Antibody substitutions against a Streptomyces STAS domain protein

The target is a STAS domain-containing protein from Streptomyces, possibly a single domain of it. The site combines a strand and its adjoining acidic loop with neighboring loops and helices.

Target sequence: MLQLISRQDDLVIASLEGEVDLFTSDEVRAAGERLLDDGCRLLILDTSPLTYIDSSGITALLALWQRLEDEHGALIMAIPDEHLRRRMGILGLDGVITVTATLHDALTRARAIGAGAVPRPRTSQTEAETA

Starting antibody Fv: VH: EVQLVQSGAEVKKPGASVKVSCKASGYTFTRDYMHWVRQAPGQGLEWIGYIDPLNGRTTYRRKFQGRVTMTADTSTSTVYMELSSLRSEDTAVYYCARRRIFIFYFDYWGQGTLVTVSS VL: DVQVTQSPSSLSASVGDRVTITCRSSQSASDELLGNLLSWYLHKPGKAPQLLIYEASTRASGVPDRFSGSGSGTDFTLTISSLQPEDFATYYCQQQWNRLFTFGQGTKVEIK

A model of the two together, with the target as the first chain:
């Protein structure tokens, strides 16, 4: 489930706890959307207490990511579990959703995005193709 | 380069309203927040509130709730602050100031707009 | 609401003096994950405010190293190690607490 840890205006740190699957993914998405409706532009998800995620859970996260991208925000996932990080890489999701190994790395990445030092994970290939 | 260019000075009578504009350039207008801060003569800086230009959501200091309205026009990259029921103590220089997303301070400021409220 | 009080309200100093300004808040400006949500500004008559220090201790770009900030929790300090003629101004601390942004009342630094 998605649990709020900390909020400062547009920045929210939440955890994904337990199993995120067909039976829980709709509630995870709805909880995330409520945070975005209330002004969240940066969502950092700590996956330390996450025990399982499947394609339904991943679809819910991509929906939140897409909405954040449309609103000029960011989704960052802190994934300390090396096996889960590798699985995200195999699925190609780390080229879409920003993934870090620790919560502190996620916060460092978020500050860099706010300062303009690190581009968001979107490509500019469309601009190159129209040239 | 980021620029915030405000509308010119205003002279108003008590009870009227004033609408100050702040035109932004040099960045993605809907990405960042716009704040308003004022300074009355002989007084310190006073935060009024801010708007998220993407969705029009506002947050106002309680002192100004009910008298201030902030709006954004994305087609012109312009934020407006309207203050109603003006009093002499609303005489101040009004500044717009940008706050980037994920940042907790104001990095660029407009030049200021003097609003004078006198009978 | 958050209340932020600076001390002193004004001071007079000579060029070369060490100047210390304090900022005290009714709400902690420290977050275990986000650091210190407190900033310092310089304001001269007829000009827009200028950011000096953010996150309590990080100098903004172009700010001379004679300016330094420190503190945590509810108590913060701006120090000017060797006052220069261009440092005559009013200094403000500013705190973010959730969606609220609060300036201290200001400290006017006058050259003797």
């Amino acid at each position: 489930m998605l649990q709020l840890i900390s909020r400062q205006d547009d920045l929210v740190i939440a955890s994904l706890e337990g199993e995120v699957d067909l039976f829980t993914s709709d509630e995870v998405r709805a909880a995330g959307e409520r945070l975005l409706d209330d002004g969240c532009r940066l969502l950092i998800l700590d996956t330390s207490p996450l025990t399982y995620i499947d394609s339904s859970g991943i679809t819910a996260l991509l929906a939140l990511w897409q909405r954040l991208e449309d609103e000029h925000g960011a989704l960052i996932m802190a994934i300390p579990d090396e096996h889960l990080r590798r699985r995200m890489g195999i699925l190609g999701l780390d080229g879409v959703i920003t993934v870090t190994a620790t919560l502190h790395d996620a916060l460092t990445r978020a500050r860099a995005i706010g300062a303009g030092a690190v581009p968001r994970p979107r490509t500019s290939q469309t601009e190159a193709e129209t040239a | 380069e980021v620029q915030l260019v405000q509308s010119g000075a205003e002279v108003k009578k008590p009870g009227a309203s004033v609408k100050v504009s702040c035109k932004a350039s040099g960045y993605t207008f809907t990405r960042d927040y716009m704040h308003w801060v004022r300074q009355a003569p002989g007084q310190g800086l006073e935060w009024i509130g801010y708007i998220d230009p993407l969705n029009g959501r506002t947050t106002y200091r309680r002192k100004f709730q009910g008298r201030v309205t902030m709006t954004a026009d994305t087609s012109t990259s312009t934020v407006y602050m309207e203050l109603s029921s003006l009093r002499s103590e609303d005489t101040a220089v009004y500044y717009c100031a940008r706050r980037r997303i994920f940042i907790f301070y104001f990095d660029y400021w407009g030049q200021g707009t003097l609003v004078t409220v006198s009978s | 609401d958050v209340q932020v009080t600076q001390s002193p309200s004004s001071l007079s100093a000579s060029v070369g003096d060490r100047v210390t300004i304090t900022c005290r808040s009714s709400q902690s400006a420290s977050d275990e994950l986000l650091g210190n949500l407190l900033s310092w500004y310089l304001h001269k008559p007829g000009k827009a405010p200028q950011l000096l220090i953010y996150e309590a201790s990080t100098r903004a770009s172009g700010v001379p190293d004679r300016f330094s900030g420190s503190g945590s929790g509810t108590d913060f300090t701006l120090t000017i190690s060797s006052l220069q003629p261009e440092d005559f101004a009013t200094y403000y601390c500013q705190q973010q607490w959730n969606r609220l942004f609060t300036f201290g009342q200001g400290t006017k630094v006058e050259i003797k």

All structures and effects come from a prediction model's assessment of the interface, not from measurement. Binder residues are labeled heavy or light and numbered sequentially along each chain.

Step 1, light Leu37→Trp, improves predicted binding and is carried forward. Both side chains rest against target Gln8 from CDR-L1. Light Gln96 gains a backbone hydrogen bond to that glutamine, while heavy Arg31 loses its bond to the backbone of target Ile113. The broad indole ring may help seat the light chain around the glutamine.

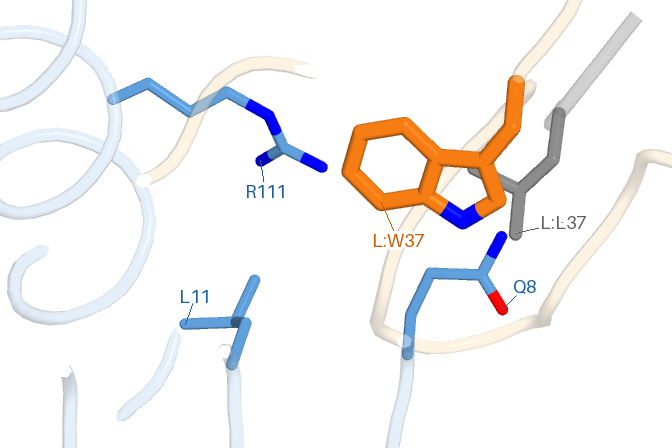
Light Leu37→Trp is shown near target Gln8, Leu11 and Arg111, with the old side chain gray, the new one orange and target residues blue. In every panel, a dashed line is a polar contact in that particular model; some don't hold up in repeat predictions, and the text doesn't count them.

Step 2 pairs heavy Arg100→His with light Glu55→Phe and sharply underperforms the best design so far in silico. Beforehand, the arginine hydrogen-bonds to the backbone of target Gly114, and the glutamate forms a salt bridge with target Arg111. Phenylalanine cannot make that bridge, a plausible cost, but the new complex cannot be placed reliably and neither substitution is isolated. Both are dropped.

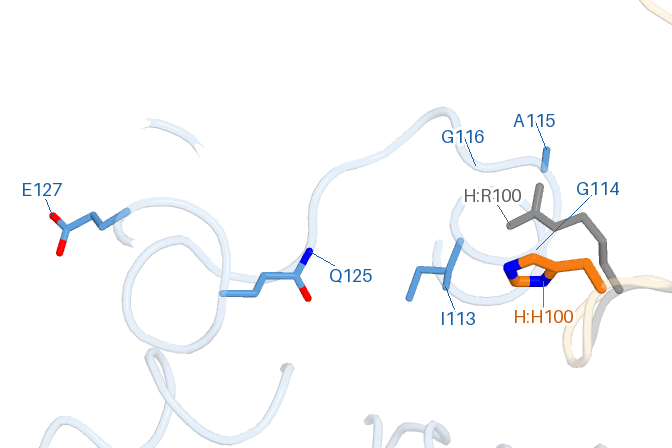
Heavy Arg100→His is shown with target Ile113, Gly114, Ala115 and Gly116.

In step 3, heavy Tyr108→Lys leaves predicted binding essentially unchanged and is not kept. Neither residue holds a lasting contact with the target from this end of CDR-H3, which probably explains the tolerance.

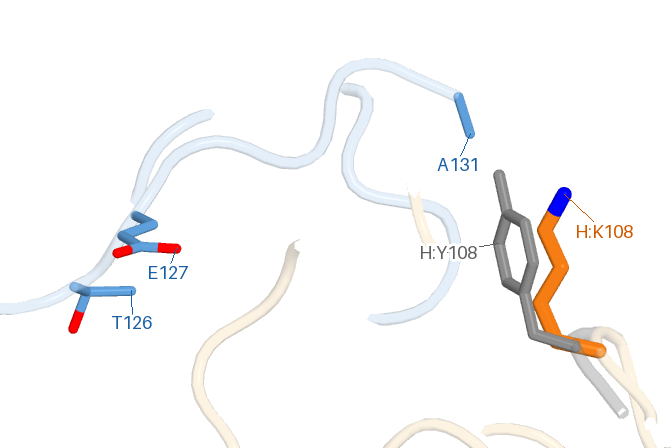
Heavy Tyr108→Lys appears with target Thr126, Glu127 and Ala131.

Step 4, heavy Tyr33→Glu, is predicted to destabilize the complex. This CDR-H1 tyrosine lies against target Asp10 and hydrogen-bonds to it, whereas glutamate brings a negative, probably repulsive, charge beside the aspartate. Heavy Arg99 gains a salt bridge to target Asp10, but hydrogen bonds from heavy Tyr50 to target Asp9 and from light Asn98 to target Gln8 disappear. The tyrosine stays.

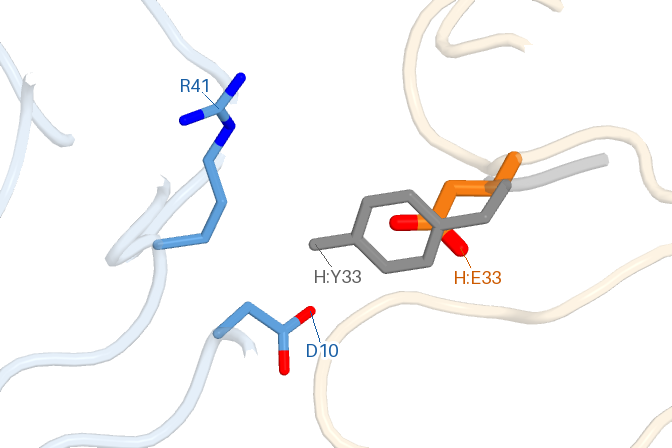
Heavy Tyr33→Glu is drawn beside target Asp10 and Arg41.

With light Gln96→Leu in step 5, the design performs about the same in silico. Leucine still touches target Gln8 from CDR-L3, although the backbone hydrogen bond is lost. New packing by heavy Phe104 on target Asp9 and by light Leu34 on target Ser6 may compensate. The substitution is set aside.

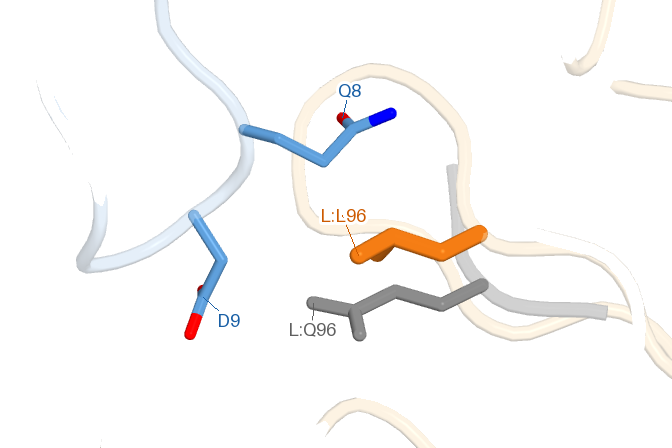
Light Gln96→Leu is shown with target Gln8 and Asp9.

Step 6 combines heavy Tyr33→Asp with light Trp37→Leu, and predicted binding is greatly reduced. The pair removes the tyrosine bonded to target Asp10 and undoes the step 1 substitution at target Gln8. The modeled arrangement is too uncertain to supply new contacts, so repulsion between the two aspartates is only an inference, consistent with step 4. Neither substitution is kept.

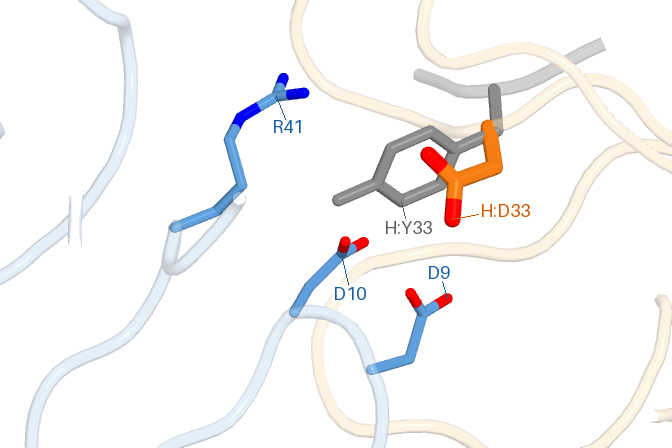
Heavy Tyr33→Asp appears with target Asp9, Asp10 and Arg41.

Step 7, heavy Ile103→Phe with light Trp97→Leu, is predicted to stabilize the complex and becomes the best design so far. In CDR-H3, isoleucine meets target Gly114, while phenylalanine also covers target Ala115. A flat ring may suit this helix surface, where small residues leave the backbone accessible. Light position 97 only grazes target Gln8 before and after. The contacts point toward the phenylalanine, but the gain belongs to the pair.

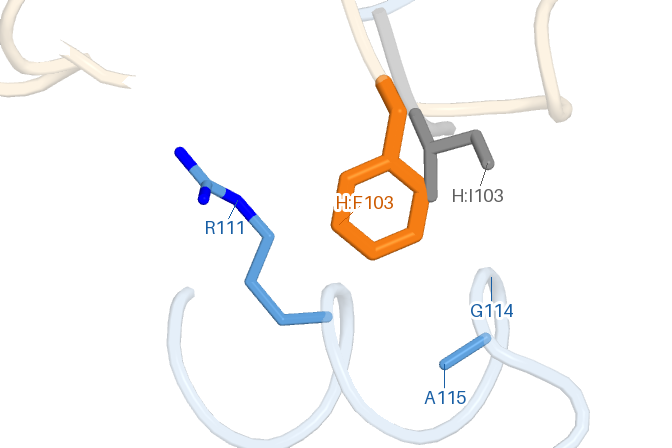
Heavy Ile103→Phe is drawn with target Arg111, Gly114 and Ala115.

In step 8, heavy Leu54→Val and light Phe101→Val together improve predicted binding, and both are carried forward. The CDR-H2 leucine touches target Arg41, Glu71 and His72, of which valine reaches only the glutamate. Light position 101 has no persistent target contact in either form. Elsewhere, light Gln96 gains a hydrogen bond to target Asp9 as light Arg99 loses its salt bridge there. These mixed changes do not clearly explain the gain.

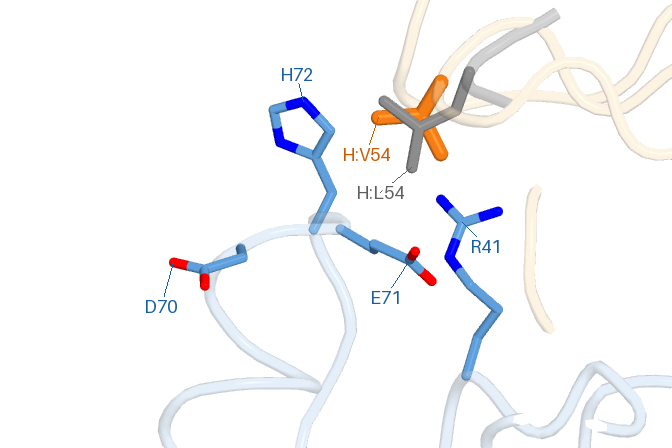
Heavy Leu54→Val is shown with target Arg41, Asp70, Glu71 and His72.

Step 9, heavy Ile101→Asp, underperforms in silico and is discarded. This CDR-H3 position trades packing against target Gly114 for a salt bridge with target Arg120. Meanwhile, heavy Thr30 and Arg31 lose their hold on target His72, and the latter also stops packing against target Gly114. The new charge pair apparently fails to repay the disturbance to CDR-H1.

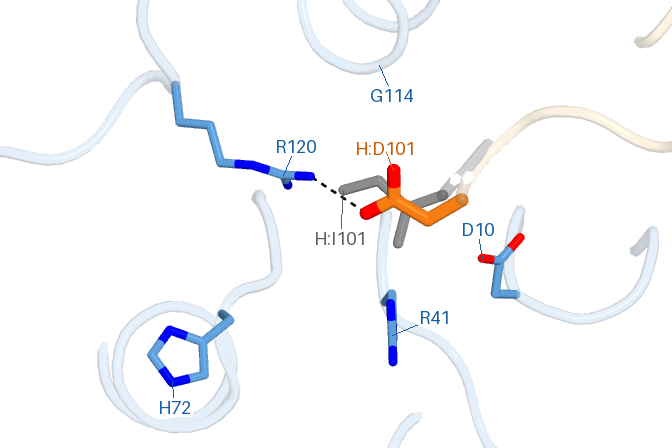
Heavy Ile101→Asp appears with target Arg41, His72, Gly114 and Arg120.

Step 10 introduces light Trp37→Thr and light Gln96→Thr, which are predicted to destabilize the complex strongly. Both threonines still contact target Gln8, but light positions 96 and 98 lose their hydrogen bonds to target Asp9, even as light Arg99 regains its salt bridge. Shortening both side chains at once may loosen the fit around this loop. The pair is dropped.

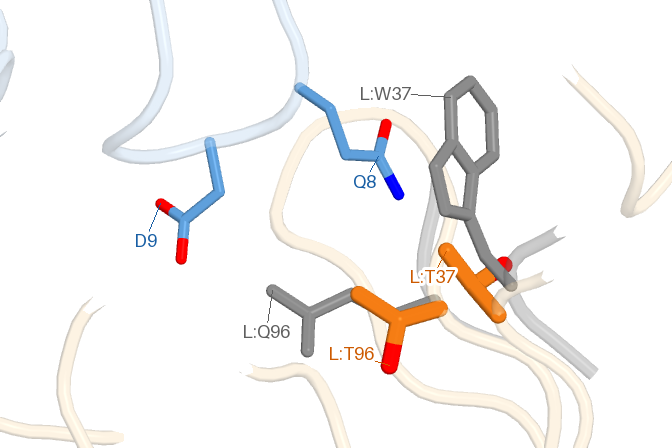
Light Gln96→Thr and Trp37→Thr are drawn with target Gln8 and Asp9.

In step 11, heavy Arg31→Ser with heavy Ile101→Thr reduces predicted binding. Serine preserves the backbone hydrogen bond to target Arg41 but gives up the arginine's contacts with target His72, Ile113 and Gly114. Threonine leaves target Gly114 to pack against and hydrogen-bond with target Arg41. The lost reach of the arginine may matter, though the effects cannot be separated. Neither is retained.

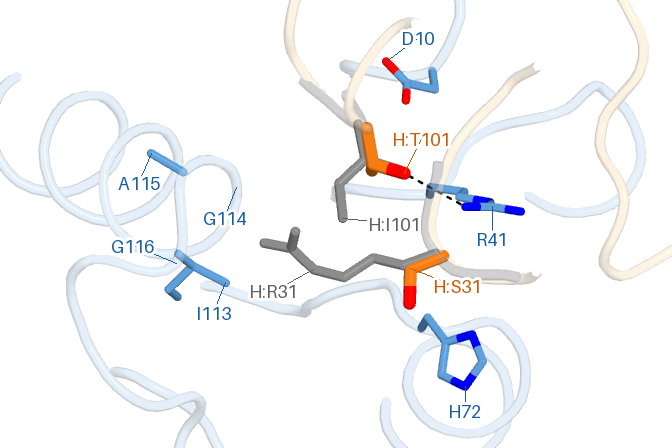
Heavy Arg31→Ser and Ile101→Thr are shown with target Arg41, His72, Ile113 and Gly114.

Step 12, heavy Arg100→Met with light Trp37→Thr, roughly matches the best design so far in silico and is not adopted. Arginine rests on target Ala115 and tryptophan on target Gln8, whereas their replacements only brush target Gly114 and Gln8, respectively. The thinner contacts do not explain the tie. It does suggest that the large losses in steps 2 and 10 involve more than removing this arginine or this tryptophan.

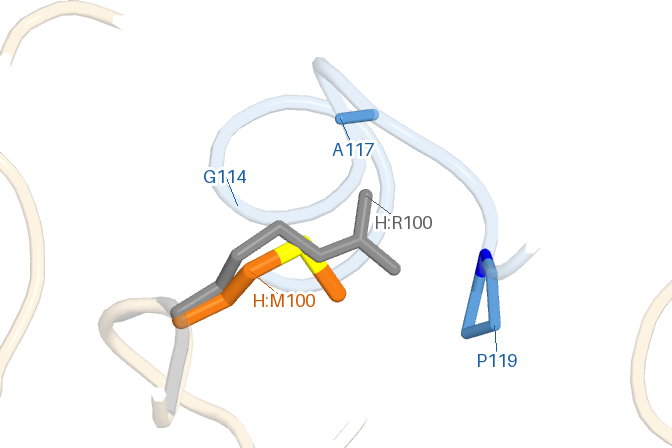
Heavy Arg100→Met appears with target Gly114, Ala117 and Pro119, with the old binder overlaid on the new pose.

Step 13 makes heavy Ile101→Leu and heavy Phe104→Ser, and the result outperforms the best design so far in silico. Leucine lies against target Arg41 and Leu42, where isoleucine meets target Gly114. Serine replaces the ring's packing against target Gln8 and Leu11 with a hydrogen bond to the glutamine. Heavy Arg99 adds a salt bridge to target Asp10, and heavy Phe102 exchanges target Arg41 and Gly114 for Arg111. CDR-H3 seems to settle into a better fit, and both substitutions are kept.

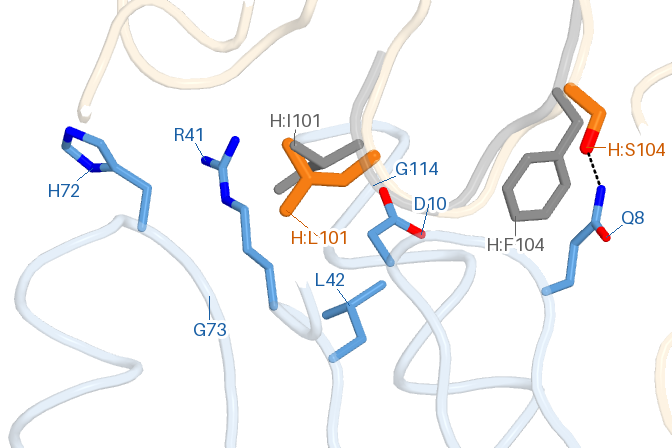
Heavy Ile101→Leu and Phe104→Ser are drawn with target Gln8, Asp10, Arg41, Leu42 and Gly114.

In step 14, light Leu33→Tyr and light Asn98→Gln leave predicted binding about where it is. Tyrosine keeps the leucine's contacts with target Ile13 and Leu103 and also reaches target Ile5. Glutamine preserves the hydrogen bonds to target Gln8 and Asp9 and adds one to the backbone of target Arg7. The extra contacts bring no evident benefit, and the pair is not carried forward.

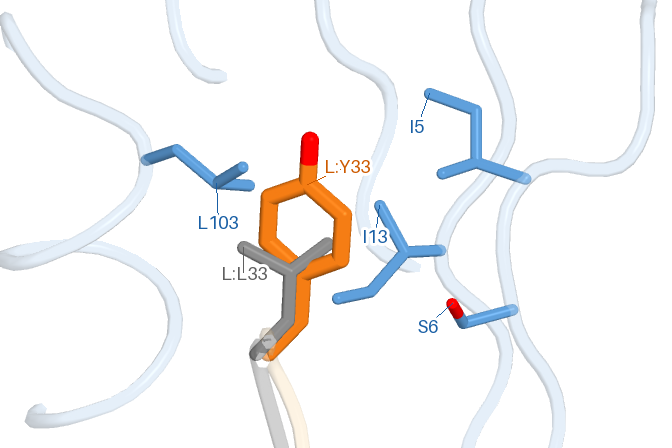
Light Leu33→Tyr is shown with target Ile5, Ser6, Ile13 and Leu103.

The best design overall comes from step 13 and far outperforms the start in silico. It carries heavy Leu54→Val, Ile101→Leu, Ile103→Phe and Phe104→Ser, with light Leu37→Trp, Trp97→Leu and Phe101→Val.

Final sequence: VH: EVQLVQSGAEVKKPGASVKVSCKASGYTFTRDYMHWVRQAPGQGLEWIGYIDPVNGRTTYRRKFQGRVTMTADTSTSTVYMELSSLRSEDTAVYYCARRRLFFSYFDYWGQGTLVTVSS VL: DVQVTQSPSSLSASVGDRVTITCRSSQSASDELLGNWLSWYLHKPGKAPQLLIYEASTRASGVPDRFSGSGSGTDFTLTISSLQPEDFATYYCQQQLNRLVTFGQGTKVEIK

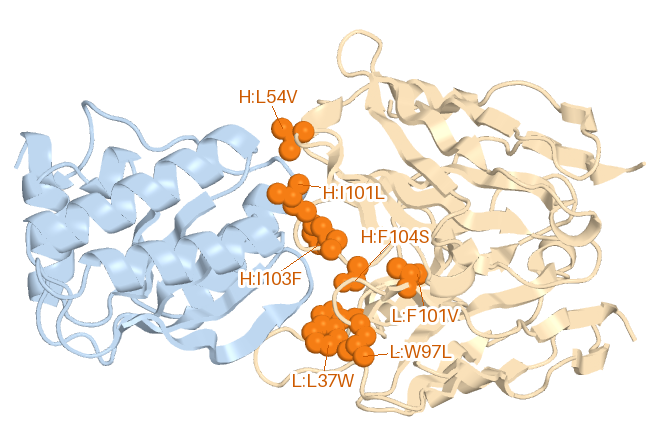
The whole final complex is shown with the target pale blue, the binder pale orange and side chains that differ from the start as orange spheres.

The predictions favor a binder that surrounds target Gln8, Asp9 and Asp10 with hydrogen-bonding groups and a positive charge. Heavy Tyr33, Tyr50, Arg99 and Ser104 and light Gln96 and Asn98 supply these, and tryptophan is preferred to leucine at light 37. Around this polar center, they favor nonpolar side chains: heavy Leu101 by target Leu42, heavy Phe102 and Phe103 along the helix bearing target Arg111, and light Leu33 and Leu34 by target Ile13. Heavy Arg31 keeps a long reach to target His72, while heavy Asp52 and light Glu55 pair with target Arg41 and Arg111, respectively. Much of this picture rests on paired substitutions or modeled contacts alone.

The predictions argue against acidic residues at heavy 33, aspartate at heavy 101, and threonines at light 37 and 96 together. They also disfavor heavy His100 with light Phe55, and heavy Ser31 with heavy Thr101. An added salt bridge or hydrogen bond does not by itself ensure better predicted binding, so each is best weighed against what the neighboring loops give up.